Q: An alanine on one of the target's strands offers its backbone for hydrogen bonding, beside a leucine-rich helix. The target is a HicB-like antitoxin domain-containing protein from the Parcubacteria group, and the binder is a nanobody.

Target: MKKTYHIKTKYGTFGVIIWYDRADKAYLVRVPSLDNAATFGSSLADAKRMAADLIELLCVVAFDKGKIVIDDERRVFGRSKFARTTGVAELIA

Starting binder: QLQLVESGGGLVQAGGSMRLSCAASRNIIYYTMGWHRQAPGKQRELVAKIMRRKPEYADSVKGRFTISRDNTKNTVYLQMNSLKVEDTAVYYCAAFDHFKAQSYWGQGTQVTVSS

In silico complex, binder last:
């Protein structure tokens, strides 16, 4: 039975789909908003941890490539480039 | 098309140490890297894996084996200490592609532990 969970990470909250697969004897994970990226775990709790780790990995890689991340609550995360631009505007004001 | 090449295997006496290396042909930052082993007549089993955070280990190797990765060298290591005869196996490096949901495997390196 596939269920959607909301996984909180330091780079935002993301919906993940988790289900048990009898053939693989594992809890399979998909992260739809991150190009349907996949992982798995040995239990539901382990699968949730693996999902969080995967989300954070993909976010860090995106930041290293100069991209931003928009989580499933439409919050924006990224390099301090935007914060630096905001900071410059505040200094002028 | 990710290629993995293991090295560092060989013969070692029980109680000894050995370090395996796995060189990847491409950047491994997107992959969960792991080591598996297959003893004669047995199924291949997970030994250790690492994504971004703490490694995970099979119960039979906890406290004796350490997996690590160097993303700048595209290399994964398995430090094996306090080796037992039961650790004798072909050791395979594996990389899991989180987008394709597929694994890539090396050709394996033999580790033989003699008493």
């Amino acid at each position: 039975m596939k269920k959607t969970y909301h996984i909180k990470t330091k780079y935002g909250t993301f919906g993940v789909i988790i289900w048990y697969d009898r053939a693989d004897k594992a809890y399979l994970v998909r992260v739809p908003s991150l190009d349907n990226a996949a992982t798995f775990g040995s239990s539901l709790a382990d699968a949730k941890r693996m999902a969080a780790d995967l989300i954070e990995l993909l976010c860090v890689v995106a930041f290293d490539k100069g991209k931003i991340v928009i989580d499933d609550e439409r919050r924006v995360f990224g390099r301090s480039k935007f914060a630096r631009t905001t900071g410059v505007a505040e200094l002028i004001a | 098309q990710l290629q993995l090449v293991e090295s560092g295997g060989g013969l070692v006496q029980a109680g000894g140490s050995m370090r395996l290396s796995c060189a990847a042909s491409r950047n491994i930052i997107y992959y969960t890297m792991g080591w598996h082993r297959q003893a004669p007549g047995k199924q291949r089993e997970l030994v250790a894996k690492i994504m971004r955070r703490k490694p995970e280990y099979a119960d039979s190797v906890k406290g004796r084996f350490t997996i690590s990765r160097d993303n700048t060298k595209n290399t994964v290591y398995l430090q094996m200490n306090s080796l037992k005869v039961e650790d004798t196996a072909v050791y395979y490096c594996a990389a899991f592609d989180h987008f394709k949901a597929q694994s890539y495997w090396g050709q394996g390196t033999q580790v033989t532990v003699s008493s």

How do they meet?

A: Every structure here is a computed model, and every binding outcome is a prediction, not a measurement. The binder's CDR3 pairs with that alanine, A38, while CDR1 and CDR2 lie along the helix. Numbering is sequential along each chain. Each mutant is compared with the template, the best design so far.

Q: Binder H98, in CDR3, hydrogen-bonds to the backbone of target A38 and rests against L54. Does the H98->S mutant hold on as well?

A: No, it is predicted to hold on less well, and its placement is uncertain. Serine may be too short to reach target L54.

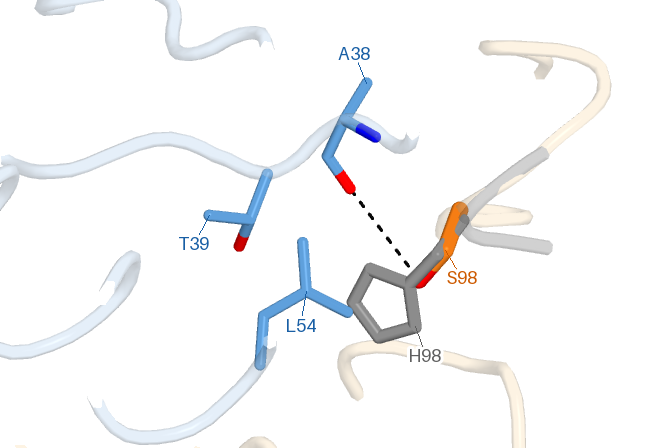
H98->S near target A38 and L54, with the old side chain gray, the new one orange and target residues blue. Dashes in these pictures mark polar contacts in a single prediction; the text goes by what most predictions agree on, which may be fewer bonds.

Q: Binder Y30, in CDR1, touches target L58, V61 and K65, and hydrogen-bonds to the lysine. With only Y30->R changed, how would affinity compare?

A: Predicted affinity is comparable, so the template stays. Arginine only grazes target L57 and V61, suggesting that tyrosine's contacts bring little net benefit.

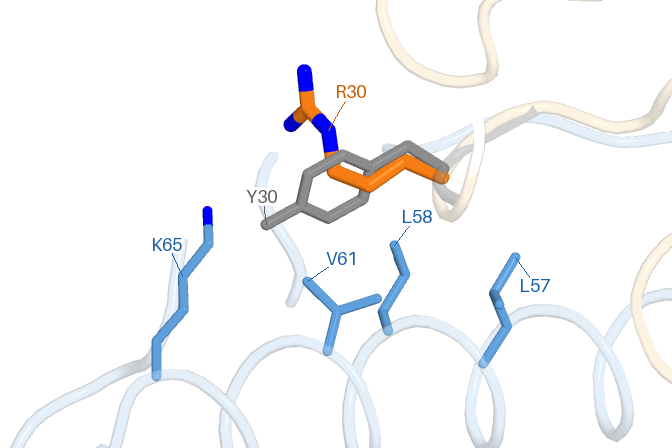
Y30->R beside target L57, L58, V61 and K65.

Q: Binder F96, in CDR3, brushes target A38, T39 and F40, next to H98's hold on A38 and L54. Is F96->W with H98->N harmful or helpful?

A: Very harmful, by prediction, and no reliable arrangement emerges. Tryptophan might crowd the strand, or asparagine might cover target L54 poorly, but neither mutation can be singled out.

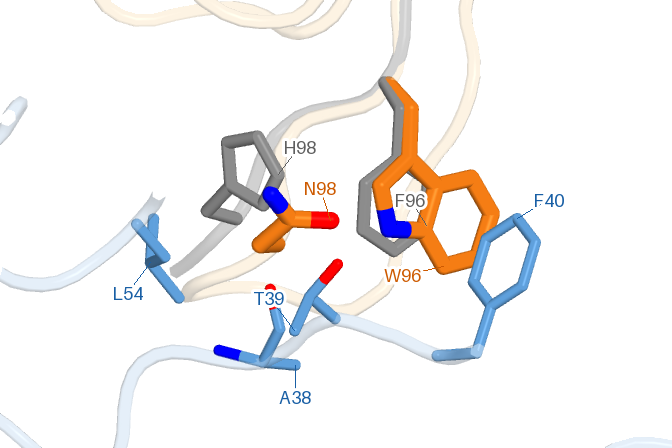
F96->W and H98->N overlaid on the template's pose, with target A38, T39, F40 and L54.

Q: Binder M51, in CDR2, nestles among target M50, D53, L54 and L57. Is M51->N likely to strengthen binding?

A: No, predicted binding is far weaker, with no dependable placement. A short polar amide probably suits this largely hydrophobic helix face much less than flexible, nonpolar methionine.

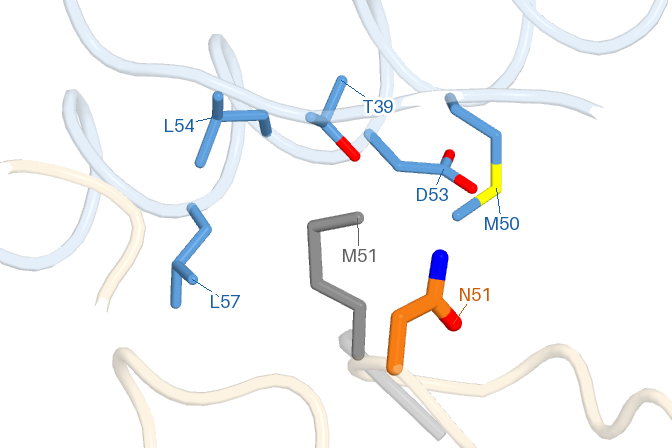
M51->N among target M50, D53, L54 and L57.

Q: What consequence does H98->E have, where the binder's histidine meets target A38 and L54?

A: Computed binding becomes much weaker, and the complex is too uncertain to read contacts from. Burying a carboxylate beside leucine and backbone carbonyls is probably costly.

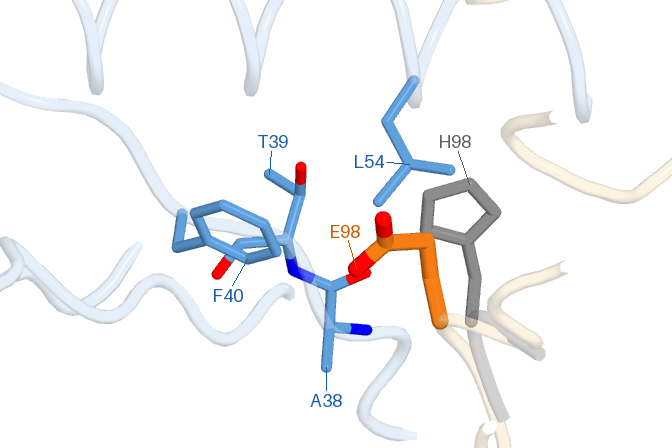
H98->E overlaid on the template's pose, with target A38, T39, F40 and L54.

Q: Binder E56, in CDR2, lies near target D46, another negative charge. Does the E56->K mutant hold on as well as before?

A: Yes, about as well in the model, so it is not carried forward. Lysine touches target M50, and binder F96 settles against target A38. However, lysine also approaches target R49, perhaps trading one repulsion for another.

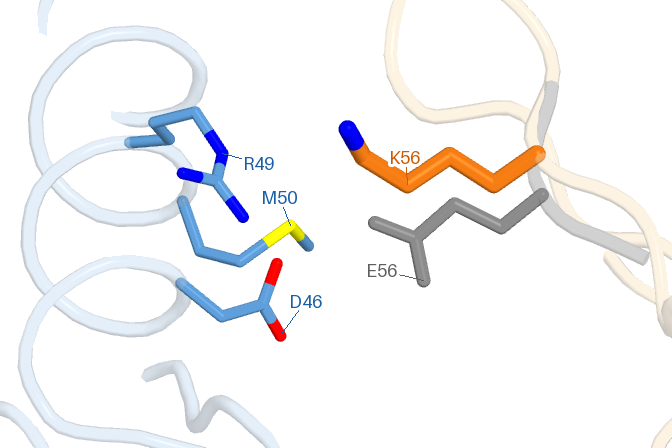
Binder E56->K near target D46, R49 and M50.

Q: Binder R52, in CDR2, forms a salt bridge with target E56, touches L57 and sits near K10. Imagine R52->Q together with H98->R at the contact with target A38 and L54. How would affinity compare?

A: Expected affinity is far lower, and the binder finds no clear position. Glutamine cannot form the salt bridge, and arginine may fit poorly at 98, but their effects cannot be separated.

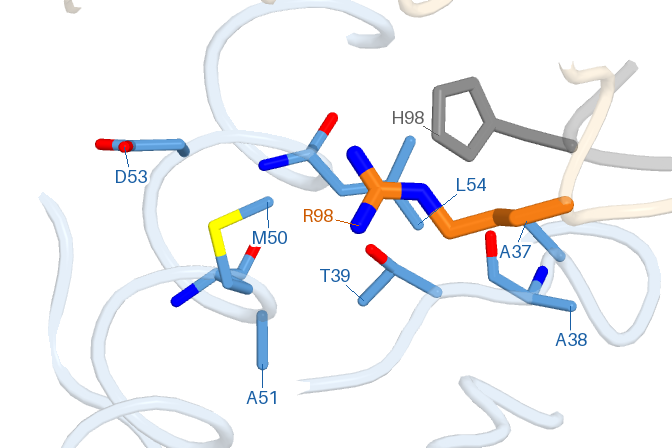
H98->R overlaid on the template's pose, with target A38, M50, D53 and L54.

Q: In CDR2, binder K54 has no lasting target contact, and binder E56 still sits near target D46. Is K54->R with E56->D harmful or helpful?

A: Helpful, the prediction says, and this becomes the template. Binder R54 forms a salt bridge with target D53, though it also leans on the like-charged R49. Binder D56 pairs with that same R49. Better charge matching is the likely reason, though this mutant alone cannot divide the credit.

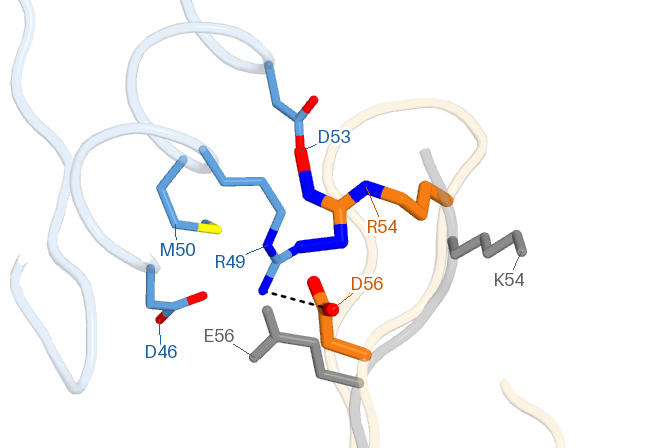
Binder K54->R and E56->D with target D46, R49, M50 and D53.

Q: In this template, binder H98 still meets target A38 and L54. Is H98->S likely to strengthen binding here?

A: No, it is again predicted to weaken it. Serine keeps the hydrogen bonds to target A38 but loses L54. Binder I29 gains contact with target L57, and binder T32 with target T39 and F40, apparently without making up for the ring's packing.

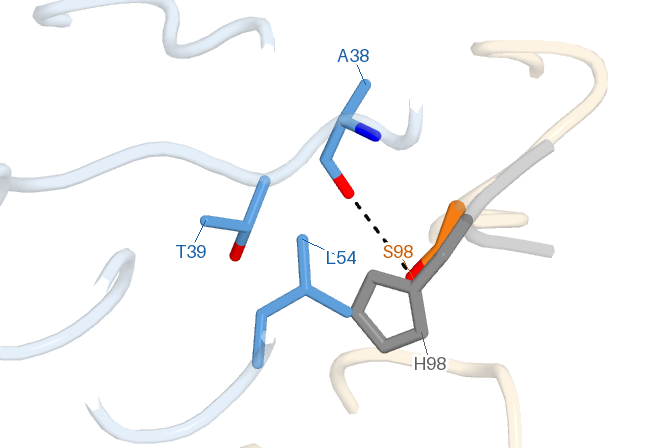
H98->S with target A38, T39 and L54.

Q: Binder F96 now lies against target A38 and F40. What does F96->G do to binding?

A: Modelled binding becomes far weaker, with no trustworthy pose. Glycine removes the aromatic cover over the strand and may also loosen CDR3.

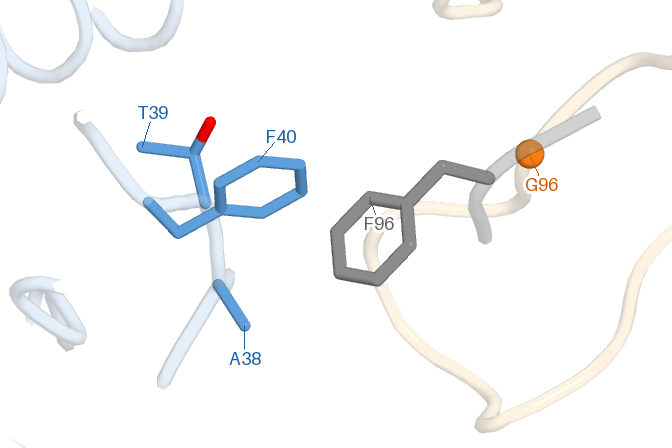
F96->G beside target A38, T39 and F40.

Q: With H98->W, a larger ring replaces the binder's histidine at target A38 and L54. Does it hold on as well?

A: No, far less well by prediction. Tryptophan keeps the backbone pairing with target A38 and touches L54, L57 and L58, and contacts appear elsewhere, including a salt bridge from binder K49 to target D46. Histidine's other hydrogen bond to A38 disappears, however. That loss or strain from the bulk may outweigh the added contacts.

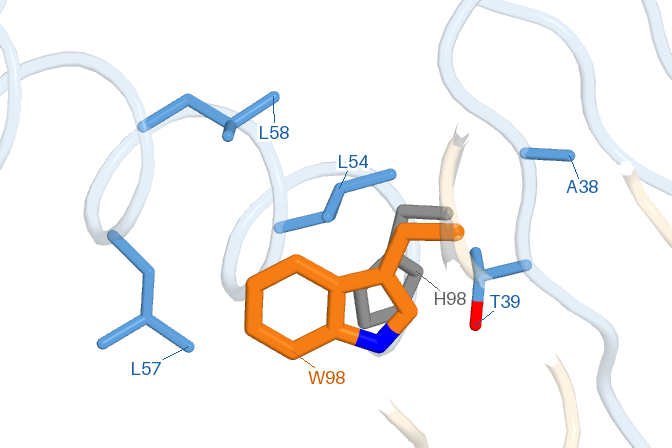
H98->W with target A38, L54, L57 and L58.

Q: Binder D56 pairs with target R49, and binder F99, in CDR3, touches target D35, A37 and L58. How would affinity compare with both D56->G and F99->V?

A: Predicted affinity is lower. Glycine loses the salt bridge, and valine only skims target D35 and L58. Either loss could be responsible, despite new contacts from binder Y30 to target D64 and binder R54 to target D53.

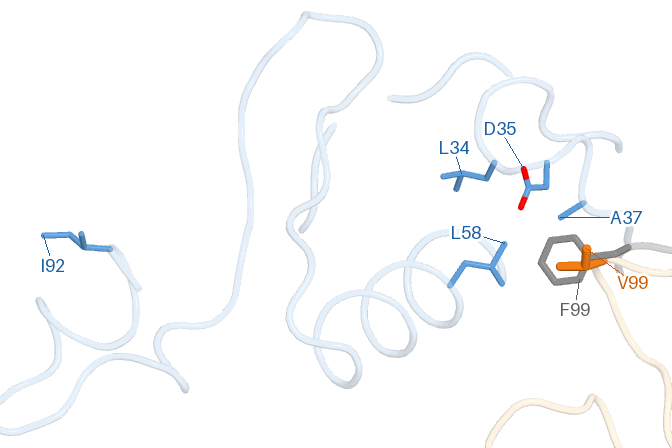
F99->V near target L34, D35, A37 and L58.

Q: Binder Y30 currently touches target V61 and K65, hydrogen-bonding to the latter. Is Y30->S harmful or helpful?

A: Helpful in the model, so S30 joins the template. Serine makes only glancing contact with target L57 and V61, while binder R52 gains target V60. Removing bulk may let the binder settle better, which the long arginine tried at 30 might not allow, but the contacts explain little.

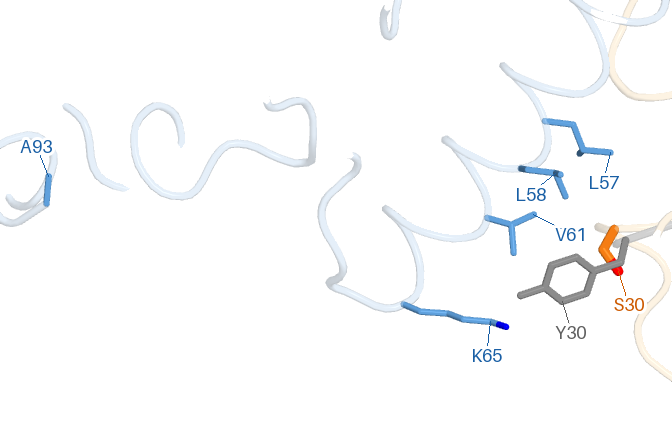
Y30->S with target L57, L58, V61 and K65.

Q: Given binder S30's light touch on target L57 and V61, is S30->L likely to strengthen binding?

A: Yes, the predicted gain is large, and L30 is carried forward. Leucine sits against target V61. It plausibly supplies the hydrophobic contact serine lacks, without tyrosine's bulk or arginine's charge.

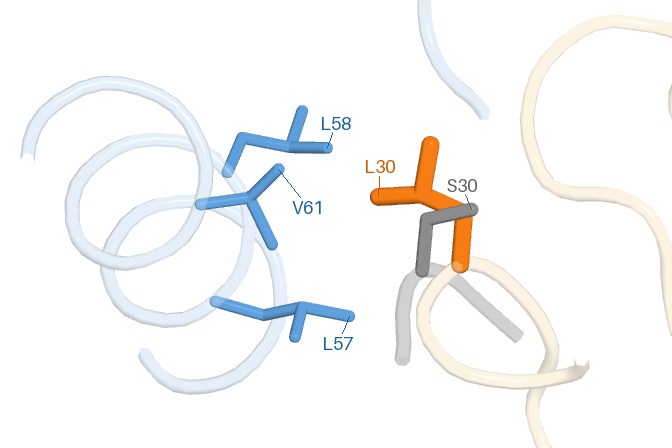
S30->L beside target L57, L58 and V61.

Q: Binder R52 now rests on target L57 and V60. What consequence does R52->I have?

A: Predicted binding becomes much weaker. Isoleucine touches target E56 and L57 but misses V60. Arginine's reach, or its charge near this acidic stretch of helix, may be what is missing.

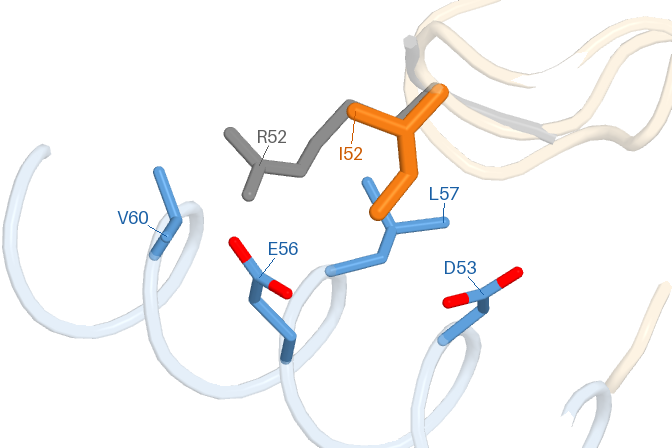
R52->I with target D53, E56, L57 and V60.

Q: Does the R52->F mutant, with a ring replacing that arginine against target L57 and V60, hold on as well?

A: No, it is expected to hold on far less well. Phenylalanine keeps both contacts, but binder M51 loses target L57. Reach alone therefore seems insufficient, and arginine's charge or flexibility may matter.

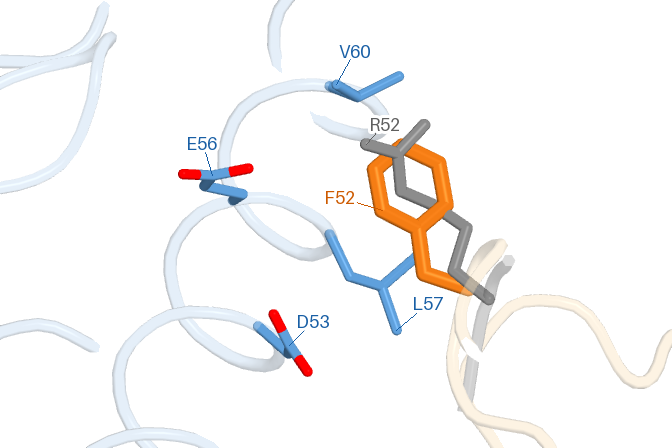
R52->F with target D53, E56, L57 and V60.

Q: Binder R54 forms a salt bridge with target D53, near target R49. Imagine changing only R54->K. How would affinity compare?

A: Computed affinity is lower, so R54 stays. Lysine makes no persistent contact, although salt bridges return between binder R52 and target E56, and between binder D56 and target R49. Arginine's longer, broader side chain probably engages target D53 better, which supports its share in the earlier paired gain.

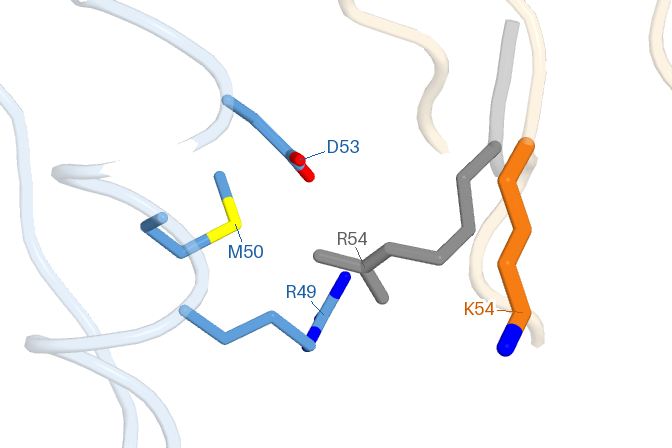
R54->K near target R49, M50 and D53.

Q: Which design is best overall?

A: The one carrying Y30->L, K54->R and E56->D. It is predicted to bind far better than the start, and its interface is modelled with confidence.

Final binder: QLQLVESGGGLVQAGGSMRLSCAASRNIILYTMGWHRQAPGKQRELVAKIMRRRPDYADSVKGRFTISRDNTKNTVYLQMNSLKVEDTAVYYCAAFDHFKAQSYWGQGTQVTVSS

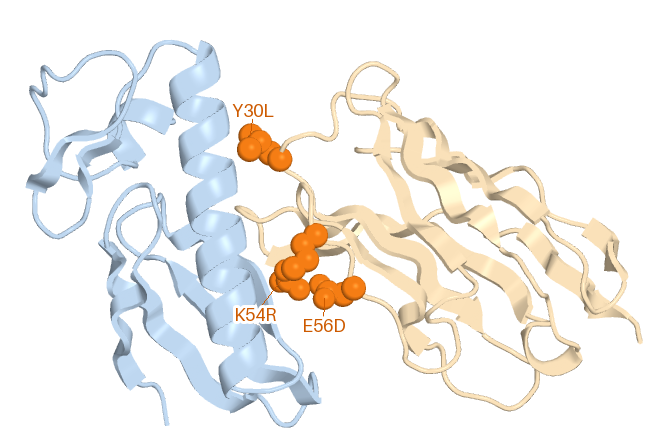
The whole final complex, target pale blue and binder pale orange, with side chains that differ from the start as orange spheres.

Q: What does this target want from a binder?

A: At the strand, the predictions favor the binder's original CDR3 rings: F96 against target A38 and F40, H98 bonded to A38 and touching L54, and F99 by D35, A37 and L58, though F99 is never changed alone.

Along the helix, they favor medium-sized nonpolar side chains, with binder M51 against target L54 and L57, and binder L30 joining I29 on target V61. They also favor arginine at binder 52, across target L57 and V60, and at binder 54, paired with target D53. The case for binder D56 is less clear, since in the final model it lies near target D46 without its salt bridge.

They argue against replacing binder H98, removing the ring at 96, or placing a short polar residue at 51, a hydrophobic one at 52 or lysine at 54. Extra contacts alone are a poor guide to predicted affinity, as tryptophan at 98 shows.